# Mutating a nanobody against a DNA methyltransferase

The target is a site-specific DNA-methyltransferase (adenine-specific) from Enterobacteriaceae, possibly a single domain of it.

Target sequence: MSRFVLGNCIDVMTRIPDNAIDFILTDPPYLVGFRDRSGRTIAGDKTDEWLQPACNEMYRVLKKDALMVSFYGWNRVDRFMAAWKNAGFSVVGHLVFTKNYTSKAAYVGYRHECAYILAKGRPRLPQNPLPDVLGWKYSGNRHHPTEKPVTSLQPLIESFTHPNAIVLDPLCETQHNGSYVVMIVML

Starting nanobody, numbered sequentially along the chain: QVQLVESGGGLVQAGGSLRLSCAASGRTFSLAIMGWFRQAPGKERESVAAISIELDLTHYADSVKGRFTISRDNSKNTVYLQMNSLKPEDTAVYYCAANDERPGRRPSYADYWGQGTQVTVSS

Backbone model:
């Protein structure tokens, strides 16, 4: 069902055929500070140098007329938007996931996550579109709503895919020892 | 380098079946993807099916889903395309193709190509 492949996300994606993935769901904030297979750190200005190659690979492996949902750093949206568009994606929507708690406080208390919906080609519209404001936390919060609330993301998978769909998350886990976990899920 | 040799093409009646084979030789240890393209007269070459060497992932063109199956034999570096329920519109030259593990390849690009094998489906 699920596969977790250890390695640099770009290197792992080179092993995936063109147009093989039904849906991409990814959290690019892990792209900041991204390390390649050789262990070189991509930090600060160099984070953008590998962002475009990663987006190019995500576009290549995504099926024609399919969607990607990508979280992003709001303070770096210009960098993400450029990389998505240069790879060939069209921006087709935006999602907000509300939290019932403050996850970070600075000038304001942050109480949401947000993601863009991106398209390769012209995906069909869903018959029953999700609302663009969703909850971040599900009932049964056993491990506290920290990093990856799978139950908050399940409606996206159900709305944007089908049975036996192949879902890719090329940045499933934070870097350790210069490696990433790439998750490939057959539903 | 890598050499790809196709076999199994021919003439078949509509509704029939064919099995194409592609044997890879040479420096095959770096191959990441193998697959099949086809080109009908007057049309652009199109991807038909592809398989990941290590990830057990496949892709099929919409026009062949449910009718064609790609598979491989690791011990022989051979991929197969089982083509069932053939239609006249499947008539084309079928090319085996393969890619090394590397980023940045163009869509529908392959590092290595076979010479092609003709498949003709009569109505």
């Amino acid at each position: 069902m699920s596969r977790f492949v250890l390695g640099n996300c770009i290197d792992v994606m080179t092993r995936i055929p063109d147009n093989a993935i039904d849906f991409i769901l990814t959290d690019p904030p892990y792209l900041v500070g991204f390390r390649d297979r050789s262990g070189r750190t991509i930090a600060g200005d160099k984070t953008d140098e590998w962002l475009q190659p990663a987006c190019n690979e995500m576009y290549r492996v995504l099926k024609k007329d399919a969607l990607m949902v990508s979280f992003y750093g709001w303070n770096r949206v210009d960098r993400f938007m450029a990389a998505w568009k240069n790879a060939g994606f069209s921006v087709v929507g935006h999602l907000v996931f509300t939290k019932n708690y403050t996850s970070k406080a600075a000038y304001v208390g942050y109480r949401h996550e947000c993601a863009y919906i991106l398209a390769k080609g012209r995906p069909r519209l869903p018959q029953n579109p999700l609302p663009d404001v969703l909850g971040w936390k599900y009932s049964g919060n056993r491990h506290h709503p920290t990093e990856k609330p799978v139950t908050s993301l399940q409606p996206l998978i159900e709305s944007f895919t089908h049975p036996n769909a192949i879902v890719l998350d090329p940045l499933c886990e934070t870097q350790h020892n210069g490696s990433y976990v790439v998750m490939i899920v057959m539903l | 380098q890598v050499q790809l040799v196709e076999s199994g093409g021919g003439l078949v009646q509509a509704g029939g079946s064919l099995r194409l084979s592609c044997a890879a030789s040479g420096r095959t240890f770096s191959l990441a993807i193998m697959g099949w393209f086809r080109q009908a007269p007057g049309k652009e070459r199109e991807s038909v099916a592809a398989i990941s060497i290590e990830l057990d992932l496949t892709h099929y063109a919409d026009s062949v889903k449910g009718r064609f199956t790609i598979s491989r034999d690791n011990s022989k570096n051979t991929v197969y395309l089982q083509m069932n329920s053939l239609k006249p519109e499947d008539t084309a030259v079928y090319y085996c193709a393969a890619n090394d593990e590397r980023p940045g390849r163009r869509p529908s690009y392959a590092d290595y190509w076979g010479q092609g094998t003709q498949v003709t489906v009569s109505s």

Every structure and every effect on binding described here is a computed prediction, and none has been measured.

## Mutant 1: P107L

As a result of P107L in the binder's CDR3, predicted affinity decreases relative to the incumbent, the best design so far, which here is the starting nanobody. P107 only grazes target D18, yet the leucine mutant cannot be placed reliably on the target. So light a contact hardly explains the loss; proline may instead help by restricting the loop's backbone.

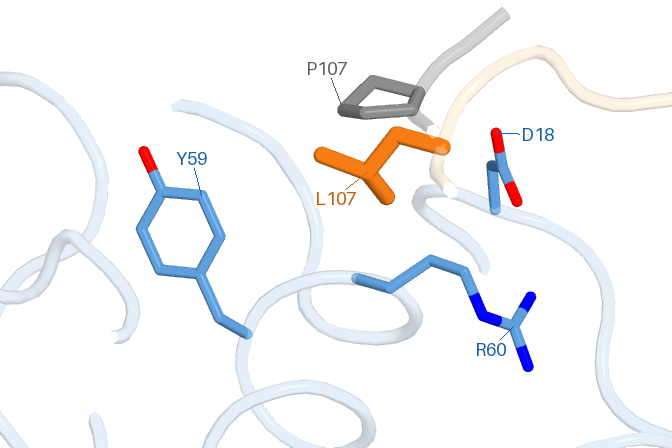
P107L near target D18, Y59 and R60, with the old side chain gray, the new one orange and target residues blue. Throughout, dashed lines are the polar contacts of just the one model drawn; some don't hold up in repeat predictions, and the text doesn't count them.

## Mutant 2: G104W

What G104W does to predicted binding is weaken it. The backbone of G104, in CDR3, forms a hydrogen bond with E57 on a target helix. With tryptophan, no dependable binding arrangement emerges. A broad, rigid ring may be hard to accommodate where the loop runs so close to the helix. The incumbent keeps G104.

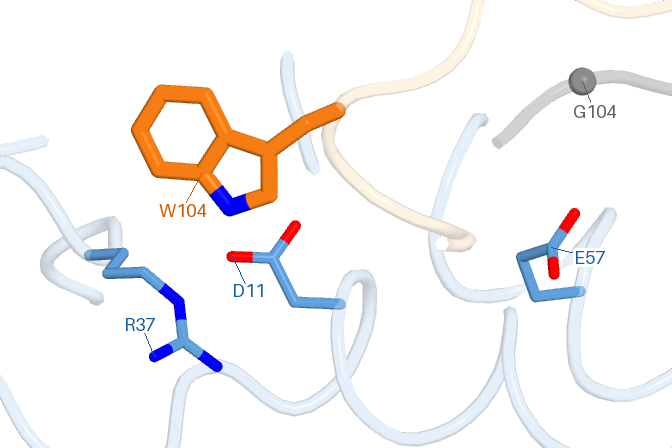
G104W, overlaid on the earlier design's pose, with target D11, R37 and E57.

## Mutant 3: R106F

R106F in CDR3 is expected to make a poorer binder than the incumbent. R106 makes only marginal contact with target D18, and the mutant's placement is uncertain. Phenylalanine removes a positive charge near an acidic residue, which could matter, but the contacts do not establish a cause. R106 stays.

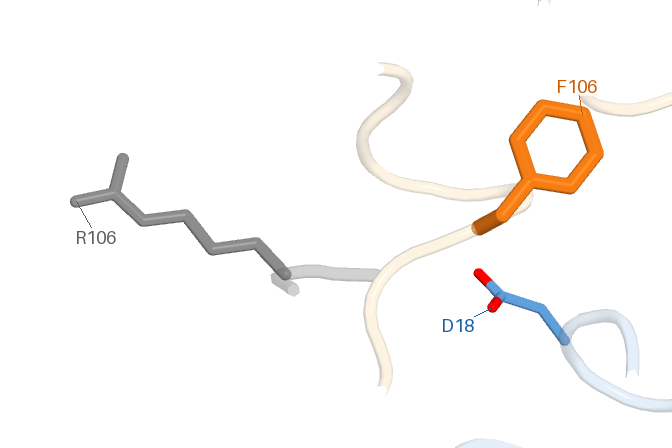
R106F, overlaid on the earlier design's pose, with target D18.

## Mutant 4: L55Y

With L55Y in CDR2, predicted affinity falls. L55 rests against target R15 while its backbone hydrogen-bonds to target R3. The tyrosine mutant has no well-defined docking position. Leucine can lie along the nonpolar stem of an arginine, and a longer aromatic side chain may disturb that fit and the backbone bond together. L55 is retained.

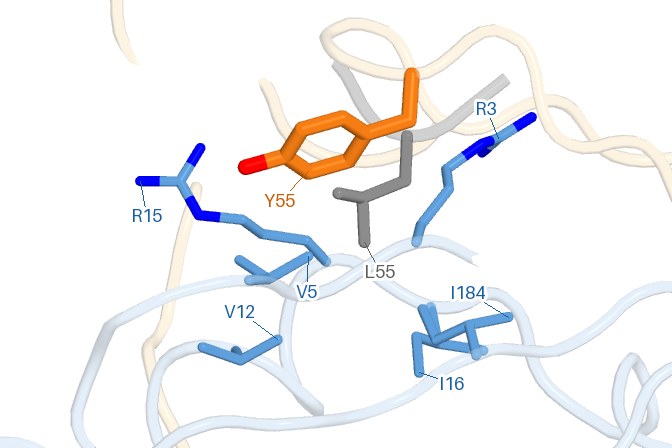
L55Y, overlaid on the earlier design's pose, with target R3, V5, V12, R15, I16 and I184.

## Mutant 5: I33F

The predicted effect of I33F is to weaken binding. I33, in CDR1, sits against target R15, I16 and P17, where a helix gives way to a loop. Phenylalanine keeps the hydrophobic character but adds bulk, and the modelled complex becomes unreliable. In this background, the ring may be awkward to fit. The incumbent is unchanged.

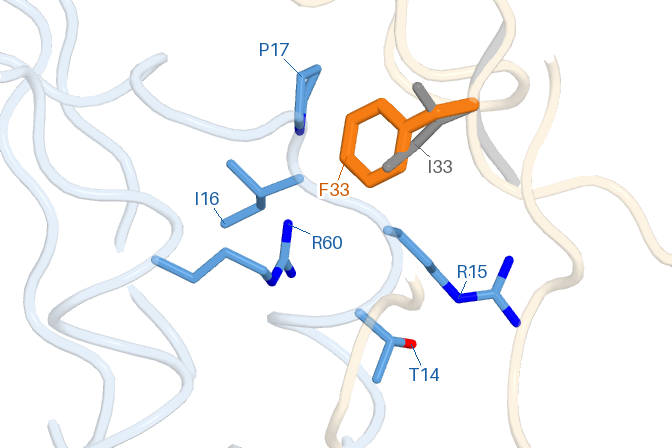
I33F, overlaid on the earlier design's pose, with target T14, R15, I16, P17 and R60.

## Mutant 6: P103S

With P103S in CDR3, the nanobody is predicted to bind less well than the incumbent. The ring of P103 lies against I10 and T14 on a target helix, whereas the serine mutant finds no convincing position. Serine offers less nonpolar surface and frees the backbone, and either change could account for the result. P103 stays.

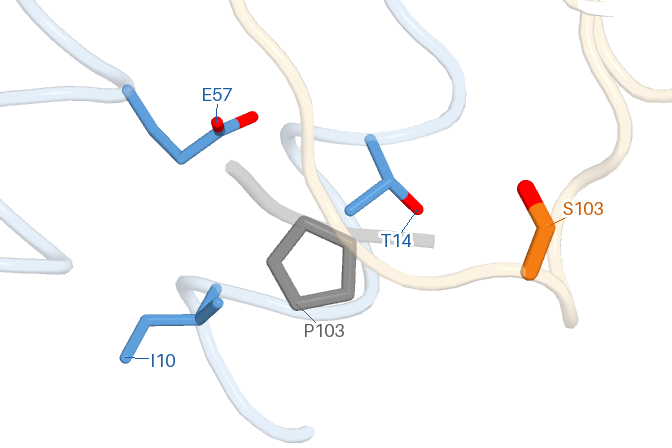
P103S, overlaid on the earlier design's pose, with target I10, T14 and E57.

## Mutant 7: I33Q

As a result of I33Q, computed affinity decreases. Isoleucine's contacts with target R15, I16 and P17 give way to an uncertain complex. Glutamine brings an amide to a largely nonpolar patch, where it would probably shed water without gaining good hydrogen-bonding partners. The mutation is dropped.

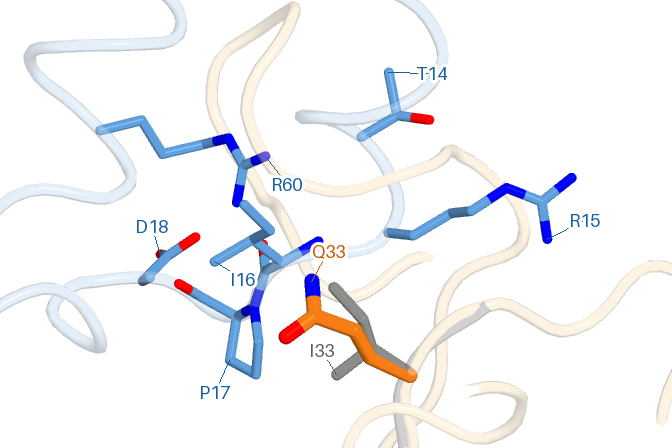
I33Q, overlaid on the earlier design's pose, with target T14, R15, I16, P17, D18 and R60.

## Mutant 8: E54D

What E54D does to predicted binding is strengthen it. Both acids at this CDR2 position form a salt bridge with target R15. Aspartate is shorter by a methylene group and may hold the bridge with less flexibility to lose. Elsewhere, binder framework residue K65 no longer sits close to the like charge of target K63, which may also help. This mutant becomes the incumbent.

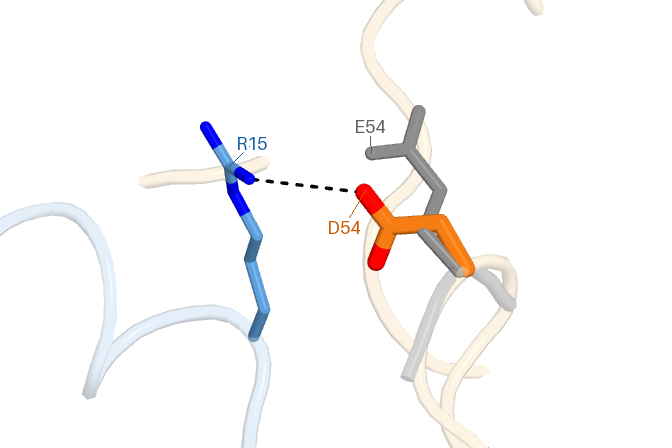
E54D beside target R15.

## Mutant 9: D56Y

D56Y in CDR2 is predicted to give a poorer binder than the new incumbent. D56 forms a salt bridge with target R3 in the starting design, although in the incumbent it only brushes M1 and R3. The tyrosine mutant cannot be positioned with confidence. Even a loosely placed acid may suit this basic spot better than a large neutral ring. D56 is kept.

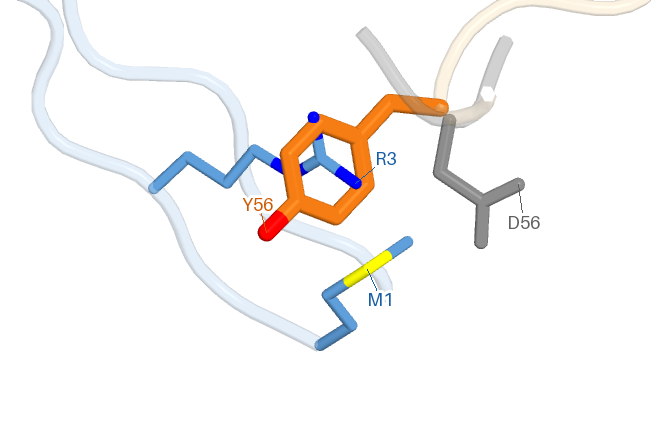
D56Y, overlaid on the earlier design's pose, with target M1 and R3.

## Mutant 10: E101K

With E101K in CDR3, predicted affinity increases. E101 forms a salt bridge with target R15 in the starting design, but in the incumbent it merely leans against that residue. Lysine does the same, so the charge reversal sacrifices no existing bridge. The contacts do not explain the gain, especially as binder K65 again approaches target K63. The incumbent now carries D54 and K101.

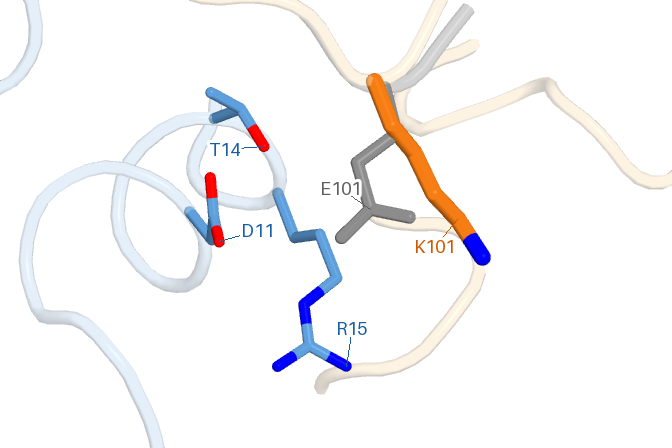
E101K with target D11, T14 and R15.

## Mutant 11: G104R

G104R is predicted to leave binding about as it is. The backbone hydrogen bond to target E57 disappears, and R104 instead bonds to the backbone of target T14 and lies against target R60. This puts two positive charges together, while binder R105 loses its own close approach to R60. Gains and losses plausibly cancel, and the flexible arginine seems to find room that tryptophan could not. G104 stays.

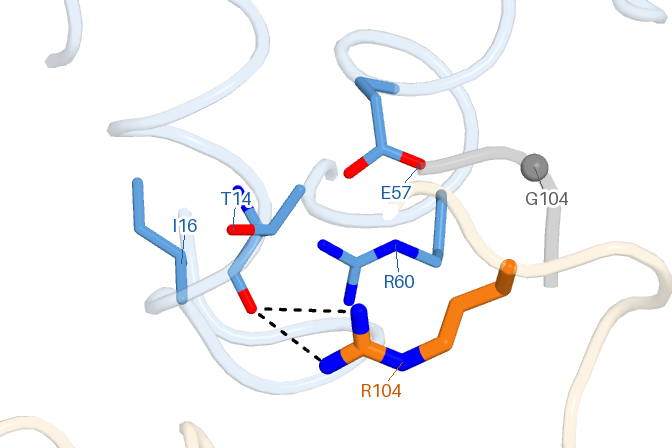
G104R with target T14, I16, E57 and R60.

## Mutant 12: D54W

D54W is expected to make a far poorer binder than the incumbent. Tryptophan cannot reproduce the salt bridge from D54 to target R15, and no trustworthy complex emerges. Since glutamate and aspartate both make that bridge, the negative charge is probably central here, though the added bulk may also do harm. D54 is retained.

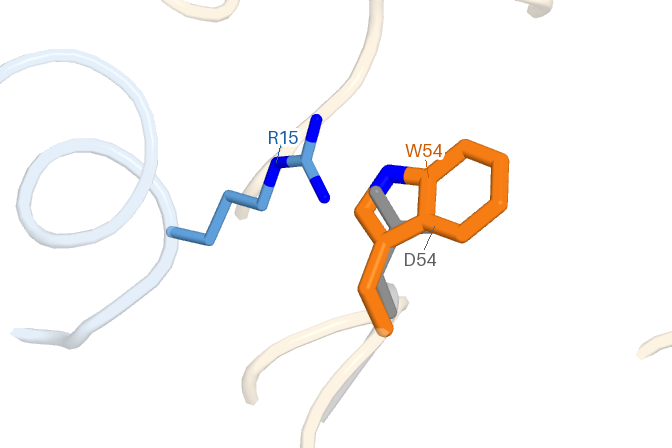
D54W beside target R15.

## Mutant 13: A50W

As a result of A50W in CDR2, predicted affinity decreases. Tryptophan touches target P17, as alanine does, and binder L57 gains contact with P17 too. However, binder I33 loses its contacts with target R15 and I16. The large ring appears to rearrange its neighbors at a net cost, so A50 stays.

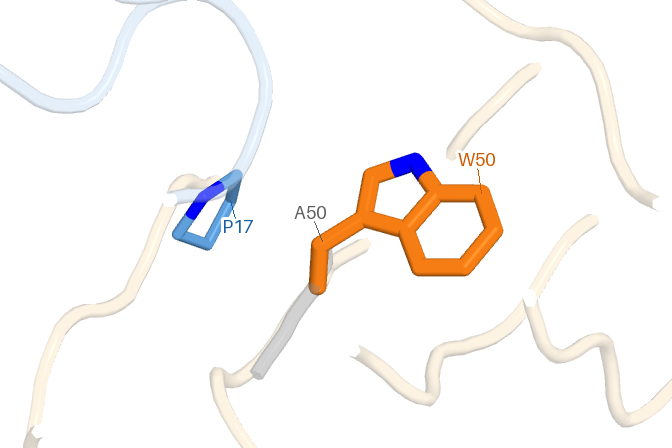
A50W beside target P17.

## Mutant 14: I33F

In the incumbent carrying D54 and K101, I33F leaves predicted binding essentially unchanged. F33 keeps the contacts with target I16 and P17 but gives up the one with R15. The same mutation is unfavorable in the starting design, so tolerance of the ring appears to depend on the surrounding sequence. With no clear gain, it is not carried forward.

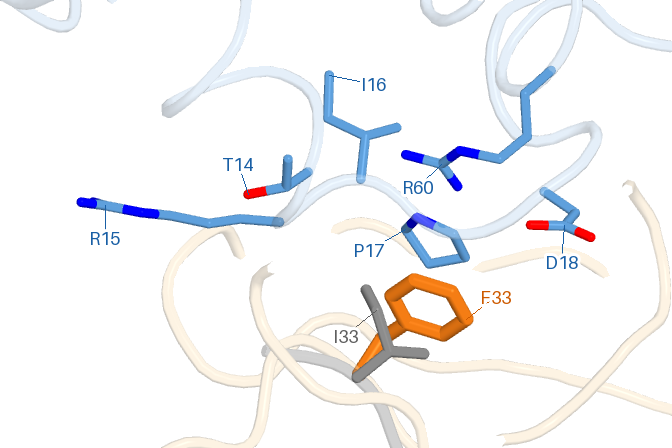
I33F with target T14, R15, I16, P17, D18 and R60.

## Mutant 15: I33V

I33V is predicted to make a better binder than the incumbent. Valine retains contact with target P17 but no longer reaches R15 or I16. Meanwhile, binder R105 gains a hydrogen bond to the backbone of target I16. A smaller side chain that is still nonpolar may let CDR3 settle more closely, an advantage neither phenylalanine nor glutamine would offer. V33 joins D54 and K101 in the incumbent.

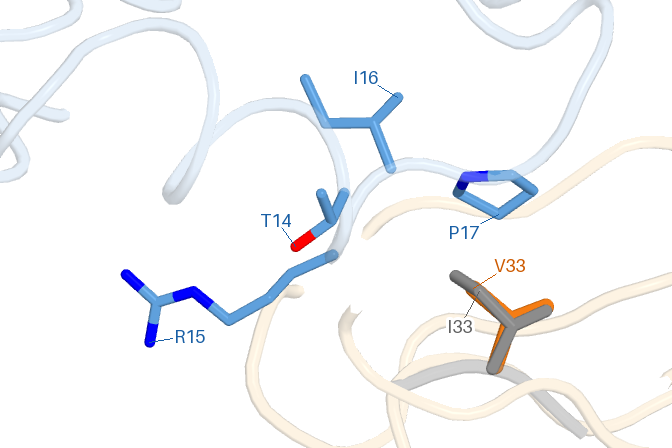
I33V with target T14, R15, I16 and P17.

## Mutant 16: G104R

With G104R added to the V33 incumbent, predicted affinity holds about steady. This time the backbone bond to target E57 survives, and R104 again bonds to the backbone of target T14 and lies against the like-charged R60. Binder V33 and A50 gain contacts with target R15 and P17, respectively, and the backbone of binder S108 bonds to target D18.

In exchange, binder R105 loses its hydrogen bonds to the target backbone at T14 and I16, and binder P103 leaves target I10. The new arginine seems mainly to take over its neighbor's role, and G104 is kept.

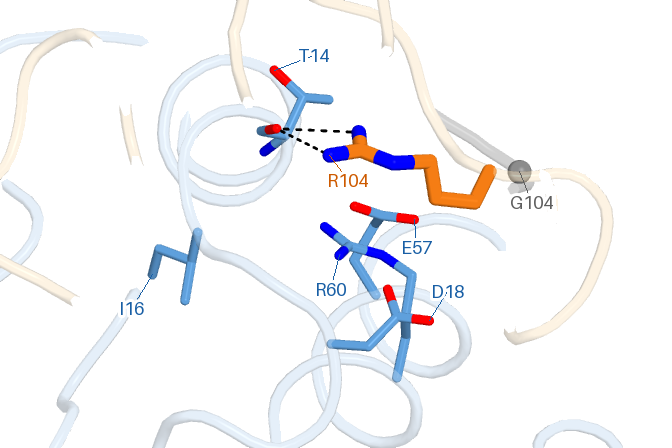
G104R with target T14, I16, D18, E57 and R60.

## Mutant 17: L57I

L57I in CDR2 has no clear effect on predicted binding. L57 nestles against a hydrophobic patch formed by target I16, I166 and I184. Isoleucine keeps I16 and I184 but trades I166 for P17. Binder A50 and H59 gain contacts with target P17 and A20, respectively, while binder S52 loses touch with P17. The patch appears to accept either isomer, and the incumbent keeps L57.

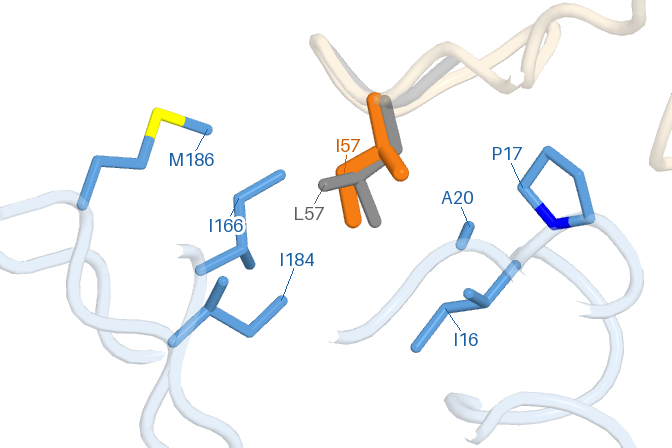
L57I with target I16, P17, A20, I166, I184 and M186.

## The resulting design

The best design combines E54D, E101K and I33V. It is predicted to bind far better than the starting nanobody, and its modelled interface is moderately confident.

Final sequence: QVQLVESGGGLVQAGGSLRLSCAASGRTFSLAVMGWFRQAPGKERESVAAISIDLDLTHYADSVKGRFTISRDNSKNTVYLQMNSLKPEDTAVYYCAANDKRPGRRPSYADYWGQGTQVTVSS

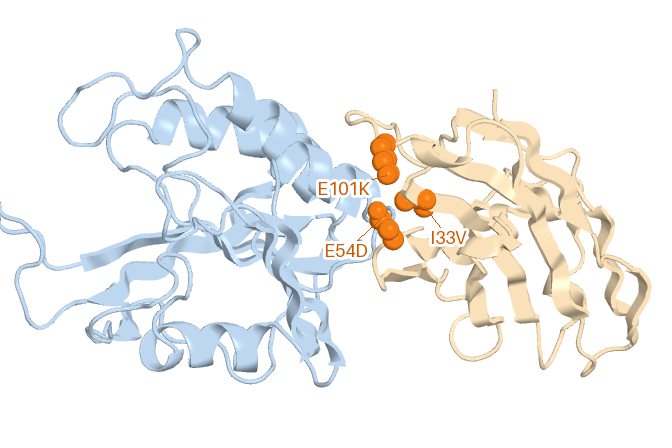
The whole final complex, with the target pale blue, the binder pale orange and the side chains that differ from the start as orange spheres.

## What the target wants from a binder

The predictions favor a binder organized around target R15. An acid at binder position 54, preferably aspartate, pairs with its charge, while A32, L55 and K101 rest against it and S52 bonds to its backbone. Lysine is favored over glutamate at 101, for reasons the contacts leave open.

Nearby, the predictions favor aliphatic side chains: a small one such as valine at binder position 33 against target P17, and leucine or isoleucine at 57 against target I16 and I184. At the edges, binder D56 pairs with target R3, and binder H59 bonds to the backbone of target N19.

In CDR3, the favored arrangement has P103 against target I10 and T14, the backbone of G104 bonded to target E57, and R105 bonded to the target backbone at T14 and I16. Arginine at 104 is tolerated but brings no predicted gain.

The predictions argue against serine in place of P103, leucine in place of P107 and glutamine at 33. They also disfavor the aromatic replacements tried at binder positions 50, 54, 55, 56, 104 and 106, most strongly the tryptophan that removes the acid facing target R15.